# Reading a nanobody interface with thioredoxin

The target, thioredoxin: MSDKIIHLTDDSFDTDVLKADGAILVDFWAEWCGPCKMIAPILDEIADEYQGKLTVAKLNIDQNPGTAPKYGIRGIPTLLLFKTVKWRQPKWVHCLKVS

The starting nanobody (VHH): EVQLVESGGGLVQPGGSLTLSCAASGFTISSVRTAWYRQAPGKKRELVAGIDSGGSISYMDSVKGRFTISRDNAKNSVYLQMNSLRAEDTAVYYCATAIEGGFYLEFVWGQGTLVTVSS

Structure prediction before any mutation:
Amino acid sequence: MSDKIIHLTDDSFDTDVLKADGAILVDFWAEWCGPCKMIAPILDEIADEYQGKLTVAKLNIDQNPGTAPKYGIRGIPTLLLFKTVKWRQPKWVHCLKVS
Amino acid sequence: EVQLVESGGGLVQPGGSLTLSCAASGFTISSVRTAWYRQAPGKKRELVAGIDSGGSISYMDSVKGRFTISRDNAKNSVYLQMNSLRAEDTAVYYCATAIEGGFYLEFVWGQGTLVTVSS
């Protein structure tokens, strides 16, 4: 289990994802979700390999149900890529859904 | 076609009771997790109670002891019994379920039923 993964809350999402520098890959998941558990080791590997280039974060949707609706999440697991670009504006948010 | 339809909302005085129903069609309710969520105007949607396929039940802290989730497999329905209602329970209540599709669990949401707790 990688210790480099950020564990988000509804309250920390703005600071840790939207206002953060660089690329953040957010995994929306729940404990009862079998497919979520299947991709967890892959996310651990990505977090280790891409340290300094990509941050991996997880948001448990049962403990934090307020964020997923904002992004039109229709099921889990869903991976969204958030990227901030400082060059021309404070924040750009780009979302990539992986099915 | 899969569908969830909530009913049972209404206006009730503080301390009163309501029973919400969530009727499923197009799938078997006992084979999936079903949960009740609520959202008050200007507030975040929050998980209220859940029941999984094995019958395991969970509640948010503020409703424990007041709300009871149950499932009736013969009617293909899930219920939320709400007792000792408070003004803070005023919200639109939604039922939702997760339909398995291999590597992805897609949510099915109802349209919602309004509960207003007011004196």
């Amino acid at each position: 289990m990688s210790d480099k993964i950020i564990h988000l809350t509804d309250d920390s999402f703005d600071t840790d994802v939207l206002k953060a520098d660089g690329a953040i890959l957010v995994d929306f998941w729940a404990e009862w979700c079998g497919p979520c558990k299947m991709i967890a080791p892959i996310l651990d590997e990505i977090a280790d390999e891409y340290q300094g280039k990509l941050t991996v974060a997880k948001l448990n949707i049962d403990q934090n149900p307020g964020t997923a609706p904002k992004y039109g999440i229709r099921g889990i697991p869903t991976l969204l890529l958030f990227k901030t670009v400082k060059w021309r504006q404070p924040k750009w948010v780009h979302c990539l859904k992986v099915s | 076609e899969v569908q969830l339809v909530e009913s049972g909302g209404g206006l009730v005085q503080p301390g009163g009771s309501l029973t919400l129903s969530c009727a499923a069609s197009g799938f078997t309710i006992s084979s999936v997790r079903t949960a009740w969520y609520r959202q008050a105007p200007g507030k975040k949607r929050e998980l209220v109670a859940g029941i999984d396929s094995g019958g395991s039940i969970s509640y948010m802290d503020s409703v424990k002891g007041r709300f009871t989730i149950s499932r009736d497999n013969a009617k293909n329905s899930v219920y939320l019994q709400m007792n000792s209602l408070r003004a803070e329970d005023t919200a639109v209540y939604y039922c939702a379920t997760a339909i398995e599709g291999g590597f992805y669990l897609e949510f099915v949401w109802g349209q919602g039923t309004l509960v207003t707790v007011s004196s």

Residues are numbered sequentially along each chain, without an antibody numbering scheme. Every complex described here was modeled, and every binding outcome was predicted from those models rather than measured.

The site lay mainly on two stretches of the target, W32 to P35 and R74 to I76. The nanobody's CDR3 loop covered both and formed backbone hydrogen bonds with the second. In CDR1, binder R33 paired with target D62, while the framework reached target D10, D11, D62, P65 and G66. Each candidate was made from the parent sequence, the best design up to that point, and compared with it.

## CDR1 and CDR3 around target W32

The first candidate combined R33V and F107A. Binder R33 had rested on target W32 while forming its salt bridge with D62. Binder F107 had sat among target W32, I61, R74, G75 and I76, with a backbone hydrogen bond to R74. Predicted affinity decreased, and the parent sequence was kept. The model could not place the candidate reliably. Losing either a charge pair or a well-surrounded ring could have been costly, and the two effects could not be separated.

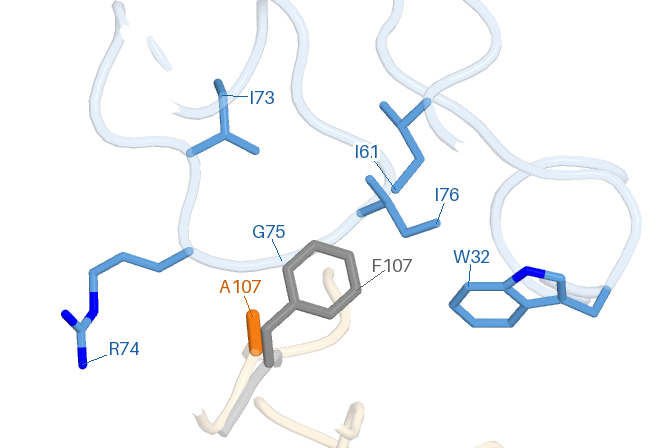
F107A is overlaid on the parent's pose near target W32, I61 and I73 to I76, with the old side chain gray, the new one orange and target residues blue. These views use one predicted model apiece and draw its polar contacts as dashes; the discussion ignores those that don't recur across predictions.

Next came R33L with G102Y. These replaced the arginine that met target W32 and D62, and a CDR3 glycine that only grazed target P35. The pair came out behind in the prediction and was dropped. No dependable pose emerged. Leucine can lie against a tryptophan but cannot pair with an aspartate, although a bulky tyrosine in place of a flexible glycine may also have mattered.

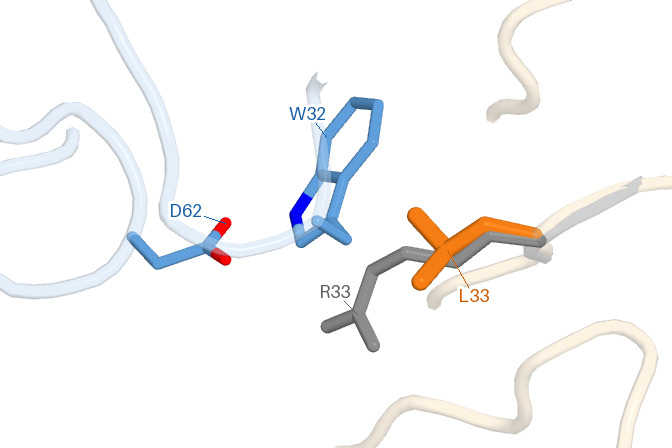
R33L is superimposed on the parent's pose beside target W32 and D62.

R33Q changed only the arginine at target W32 and D62. By the model, this candidate was less likely to bind, and it was set aside. Its placement was again uncertain. Glutamine is polar and fairly long, but it is neutral and shorter than arginine, which suggested that the position needed a positive charge able to reach target D62.

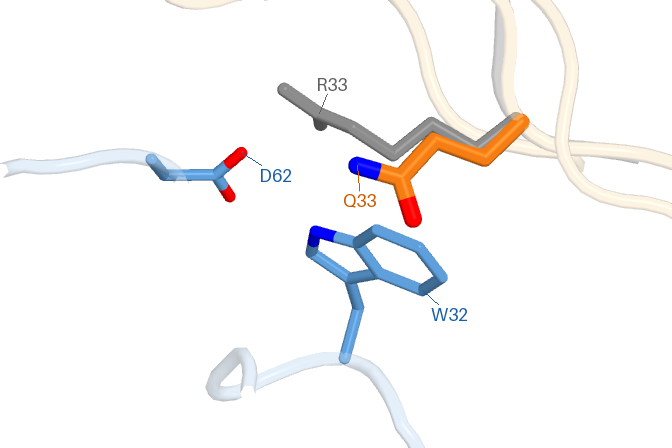
R33Q is laid onto the parent's pose with target W32 and D62.

## CDR3 along target P35 and I76

Y104L and L105S altered neighboring residues. Binder Y104 had lain against target G75 and I76 and hydrogen-bonded to the G75 backbone. Binder L105 had covered target W32, C33 and P35, with a backbone hydrogen bond to I76. Together the mutations were predicted to be damaging, and neither was kept. The model found no convincing arrangement for the complex. Both side chains had become smaller, so lost packing was a plausible cause, though neither mutation could be singled out.

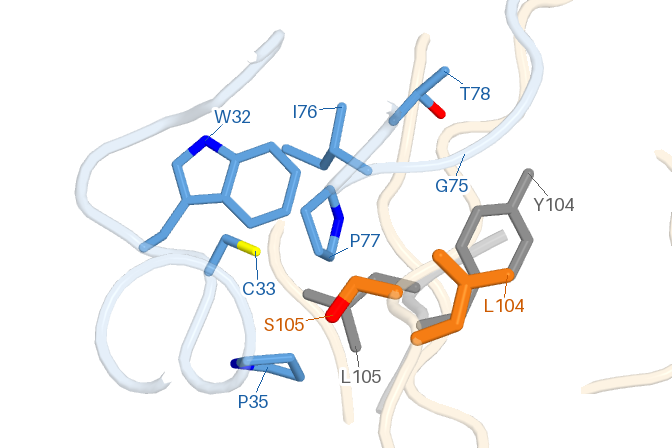
Y104L and L105S are shown with target W32, C33, P35 and G75 to T78.

E100R reversed the charge of a CDR3 residue that had made no consistent contact with the target. Predicted affinity increased, and this candidate became the parent sequence. The arginine only brushed target P35. Elsewhere, binder K44 lost its contact with target G66, and binder E106 lost its salt bridge with target R74. The contacts therefore did not explain the gain, although a more favorable overall charge was one possibility.

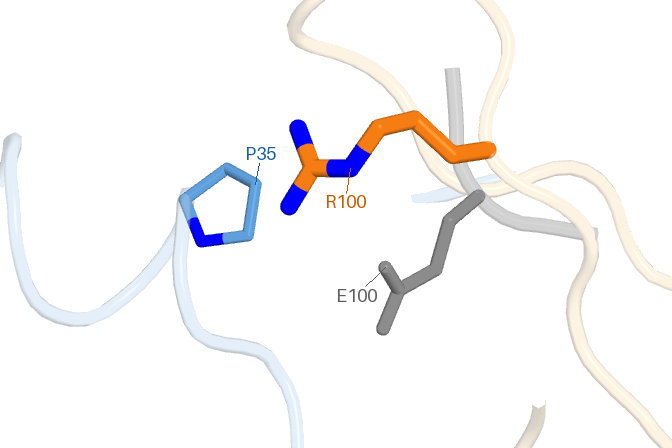
E100R appears beside target P35.

L105Y put an aromatic ring in place of the leucine on target W32, C33 and P35. The candidate was expected to be a stronger binder, so L105Y joined E100R in the parent sequence. Tyrosine kept all three contacts and the backbone hydrogen bond to target I76, and binder R100 now settled against target P35. A broad, flat ring probably covered the tryptophan and proline surfaces better than leucine had.

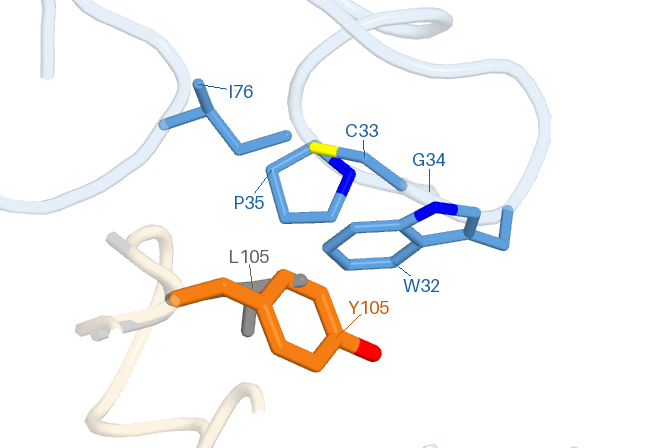
L105Y is drawn with target W32, C33, G34, P35 and I76.

R100Q exchanged the arginine now resting on target P35 for a neutral amide. It came out behind in the prediction, and arginine stayed. Glutamine made only a glancing contact with the proline. Because the mutation removed both length and positive charge, the looser contact was not necessarily the cause.

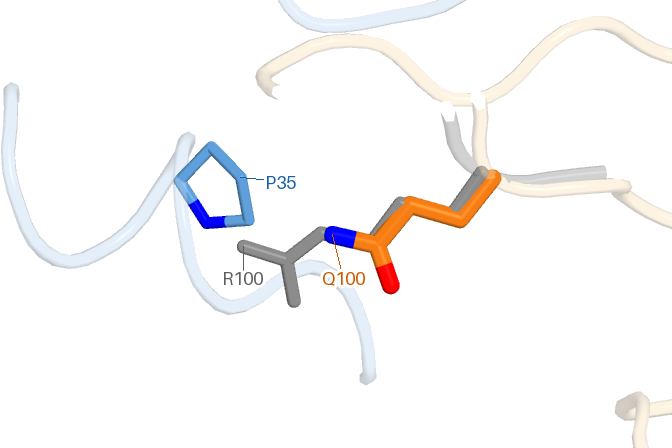
R100Q is shown next to target P35.

Another candidate paired R100Q with F103G, changing two binder residues that both leaned on target P35 in this parent. Predicted affinity fell, and the parent sequence stood. Binder Q100 scarcely reached target P35, and G103 only skimmed target P35 and P77. Glycine removed a hydrophobic ring and may have loosened the loop, but R100Q had been unfavorable alone, so the share due to F103G was unclear.

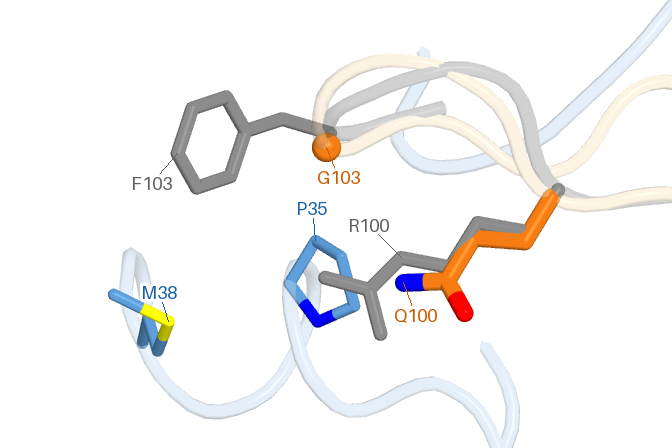
F103G and R100Q are shown with target P35 and M38.

## The three CDR loops at the rim of the site

T34H in CDR1 and S53H in CDR2 replaced two small polar residues, neither in steady contact with the target. The pair was predicted to be advantageous, and both histidines entered the parent sequence. Binder H53 now lay against target W32, while binder H34 still had no lasting contact. An additional ring against the tryptophan was a reasonable explanation, but an indirect contribution from H34 could not be excluded.

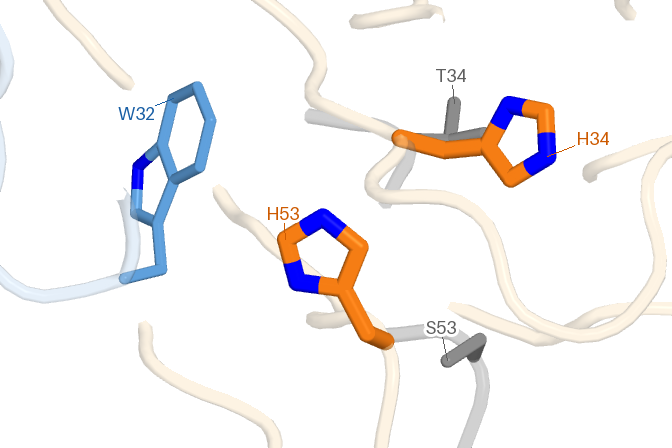
S53H and T34H are drawn with target W32.

R100M was combined with E106D. Binder R100 had rested on target P35, and binder E106 had been only lightly in touch with target R74 and G75. Predicted affinity decreased sharply, and the candidate was discarded. Methionine still met the proline and aspartate kept the same faint contacts, so the contacts left the drop unexplained. The lost positive charge, the shorter acidic side chain or both could have been responsible.

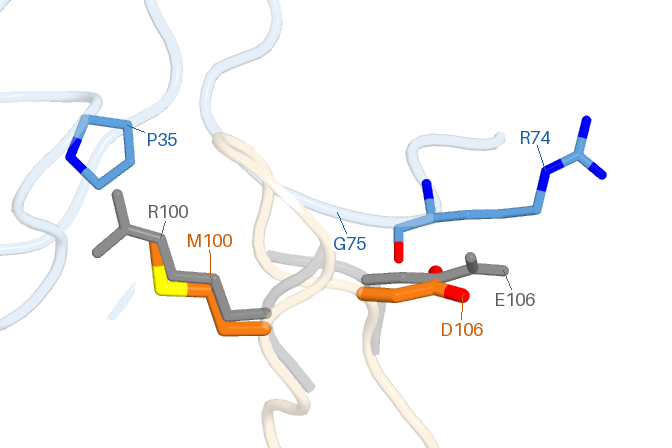
E106D and R100M appear with target P35, R74 and G75.

S31N changed a CDR1 serine that had no regular partner on the target. The mutation was predicted to be tolerated, leaving the outcome about the same, and the parent sequence kept serine. Asparagine found no steady partner either, as might be expected for a mild polar exchange outside the contact surface.

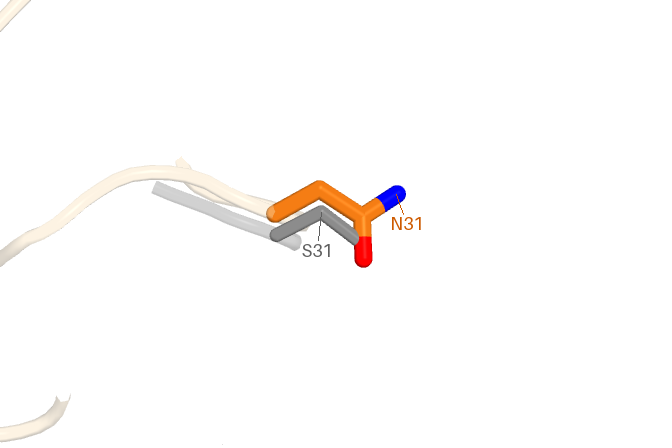
S31N is shown with no target residue close enough to be drawn.

R100F placed an aromatic ring where arginine had met target P35. The model made this candidate less likely to bind, and it was not retained. Phenylalanine also lay against the proline, so that contact alone seemed insufficient. Arginine had now come out ahead of glutamate, glutamine and phenylalanine in single substitutions. This pointed to its positively charged tip, although no salt bridge was seen for it.

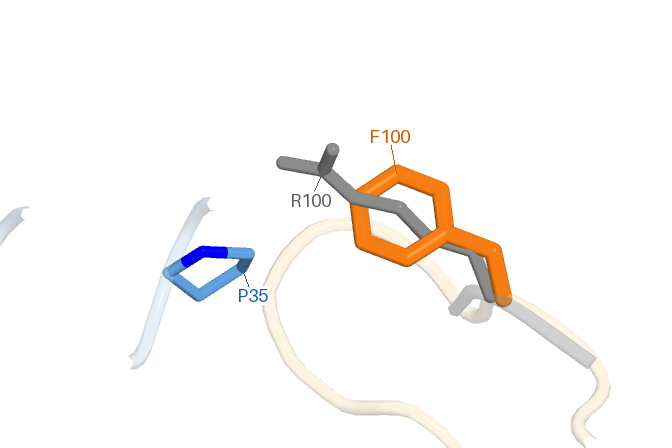
R100F is drawn beside target P35.

## Side chains facing target W32 and its neighbors

F103V and F107M replaced two CDR3 rings. Binder F103 had by now been contacting both P35 and M38 of the target, while binder F107 sat among target W32, I61 and R74 to I76. The candidate came out far behind in the prediction, and both phenylalanines stayed. Valine reached target P35 but not M38. Methionine kept target W32 and R74, including the backbone hydrogen bond, but lost I61, G75 and I76. The thinner packing apparently outweighed a new hydrogen bond from binder Y37 to target D62.

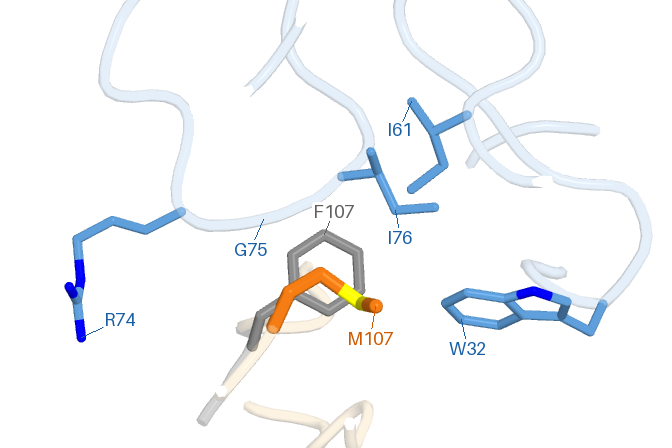
F107M, one of the two mutations, is shown with target W32, I61, R74, G75 and I76.

A98S added a hydroxyl group to the small CDR3 side chain lying against target W32. It was expected to give a much weaker binder and was not carried forward. Serine still contacted the tryptophan, so no lost contact accounted for the result. A possible reason was the cost of removing water from a polar group in a snug, nonpolar spot.

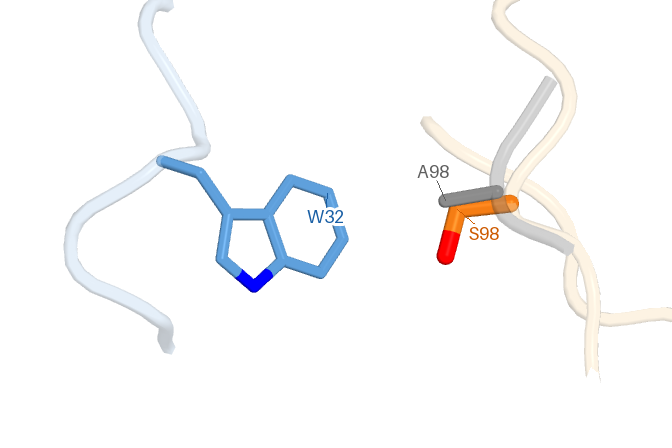
A98S appears next to target W32.

D52W introduced a large ring at a CDR2 aspartate that had only grazed target W32. The mutation was predicted to be severely damaging, and aspartate remained. The new tryptophan touched both W32 and D62 of the target, so added contact did not guarantee a better prediction. Its bulk may have disturbed binder R33 or H53, which used the same patch, or the aspartate may have helped to organize the loops.

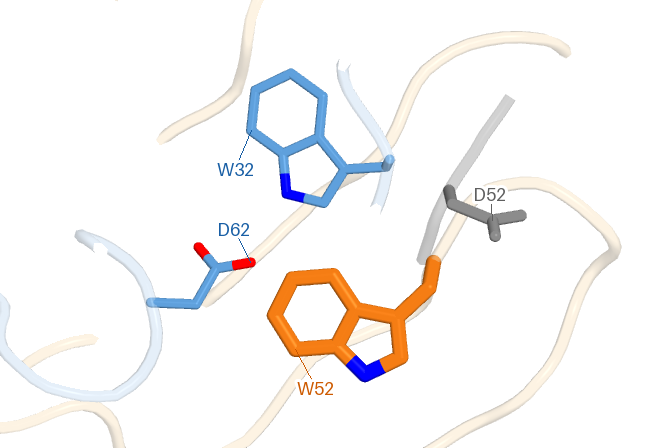
D52W is shown with target W32 and D62.

F107M was then made alone, replacing the ring that contacted target W32, I61, R74, G75 and I76. Predicted affinity dropped steeply, and the parent sequence was unchanged. Methionine preserved the backbone hydrogen bond to target R74 but packed only against W32, and binder Y37 again gained a hydrogen bond to target D62. This mutation was thus enough for a large predicted loss without F103V. A flexible, narrow side chain probably could not fill the space that the ring had spanned.

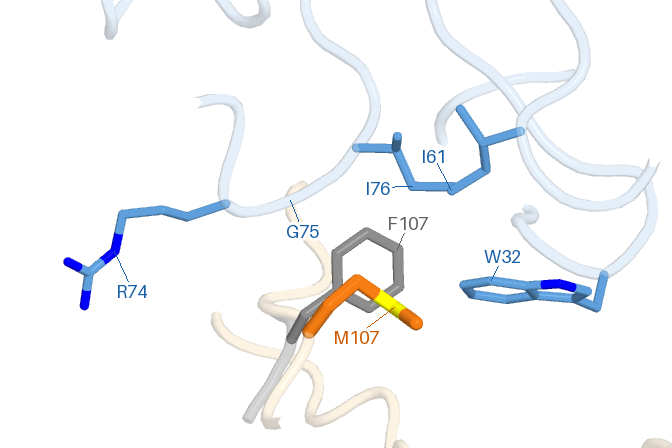
The single mutation F107M is drawn with target W32, I61, R74, G75 and I76.

## The interface as a whole

The best design carried T34H, S53H, E100R and L105Y. It came out far ahead of the starting nanobody in the prediction, and its interface was modeled with moderate confidence.

Its sequence: EVQLVESGGGLVQPGGSLTLSCAASGFTISSVRHAWYRQAPGKKRELVAGIDHGGSISYMDSVKGRFTISRDNAKNSVYLQMNSLRAEDTAVYYCATAIRGGFYYEFVWGQGTLVTVSS

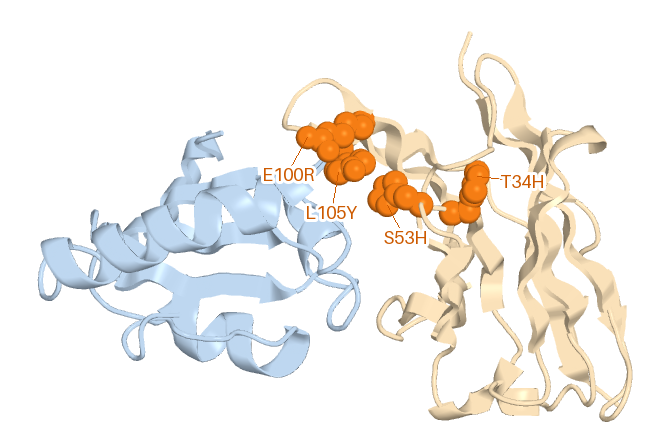
The whole complex is shown with the target pale blue, the binder pale orange and the side chains that differ from the start as orange spheres.

The predictions favored a binder that surrounded target W32 while holding CDR3 along the backbone of target R74 to I76. Binder Y104, Y105 and F107 supplied the hydrogen bonds to that backbone. Single mutations supported phenylalanine at binder position 107, tyrosine over leucine at 105 and a small nonpolar alanine at 98. They also supported arginine at 33, opposite target D62, and at 100, beside target P35.

The case for binder F103, Y104, E106 and the histidines at 34 and 53 rested on paired mutations and was less certain. The framework contacts, including the salt bridge from binder K44 to target D11, were never varied.

The changes to avoid, according to the predictions, were neutralizing either arginine, giving up the ring at 107, adding a hydroxyl at 98 and placing a side chain as bulky as tryptophan at 52.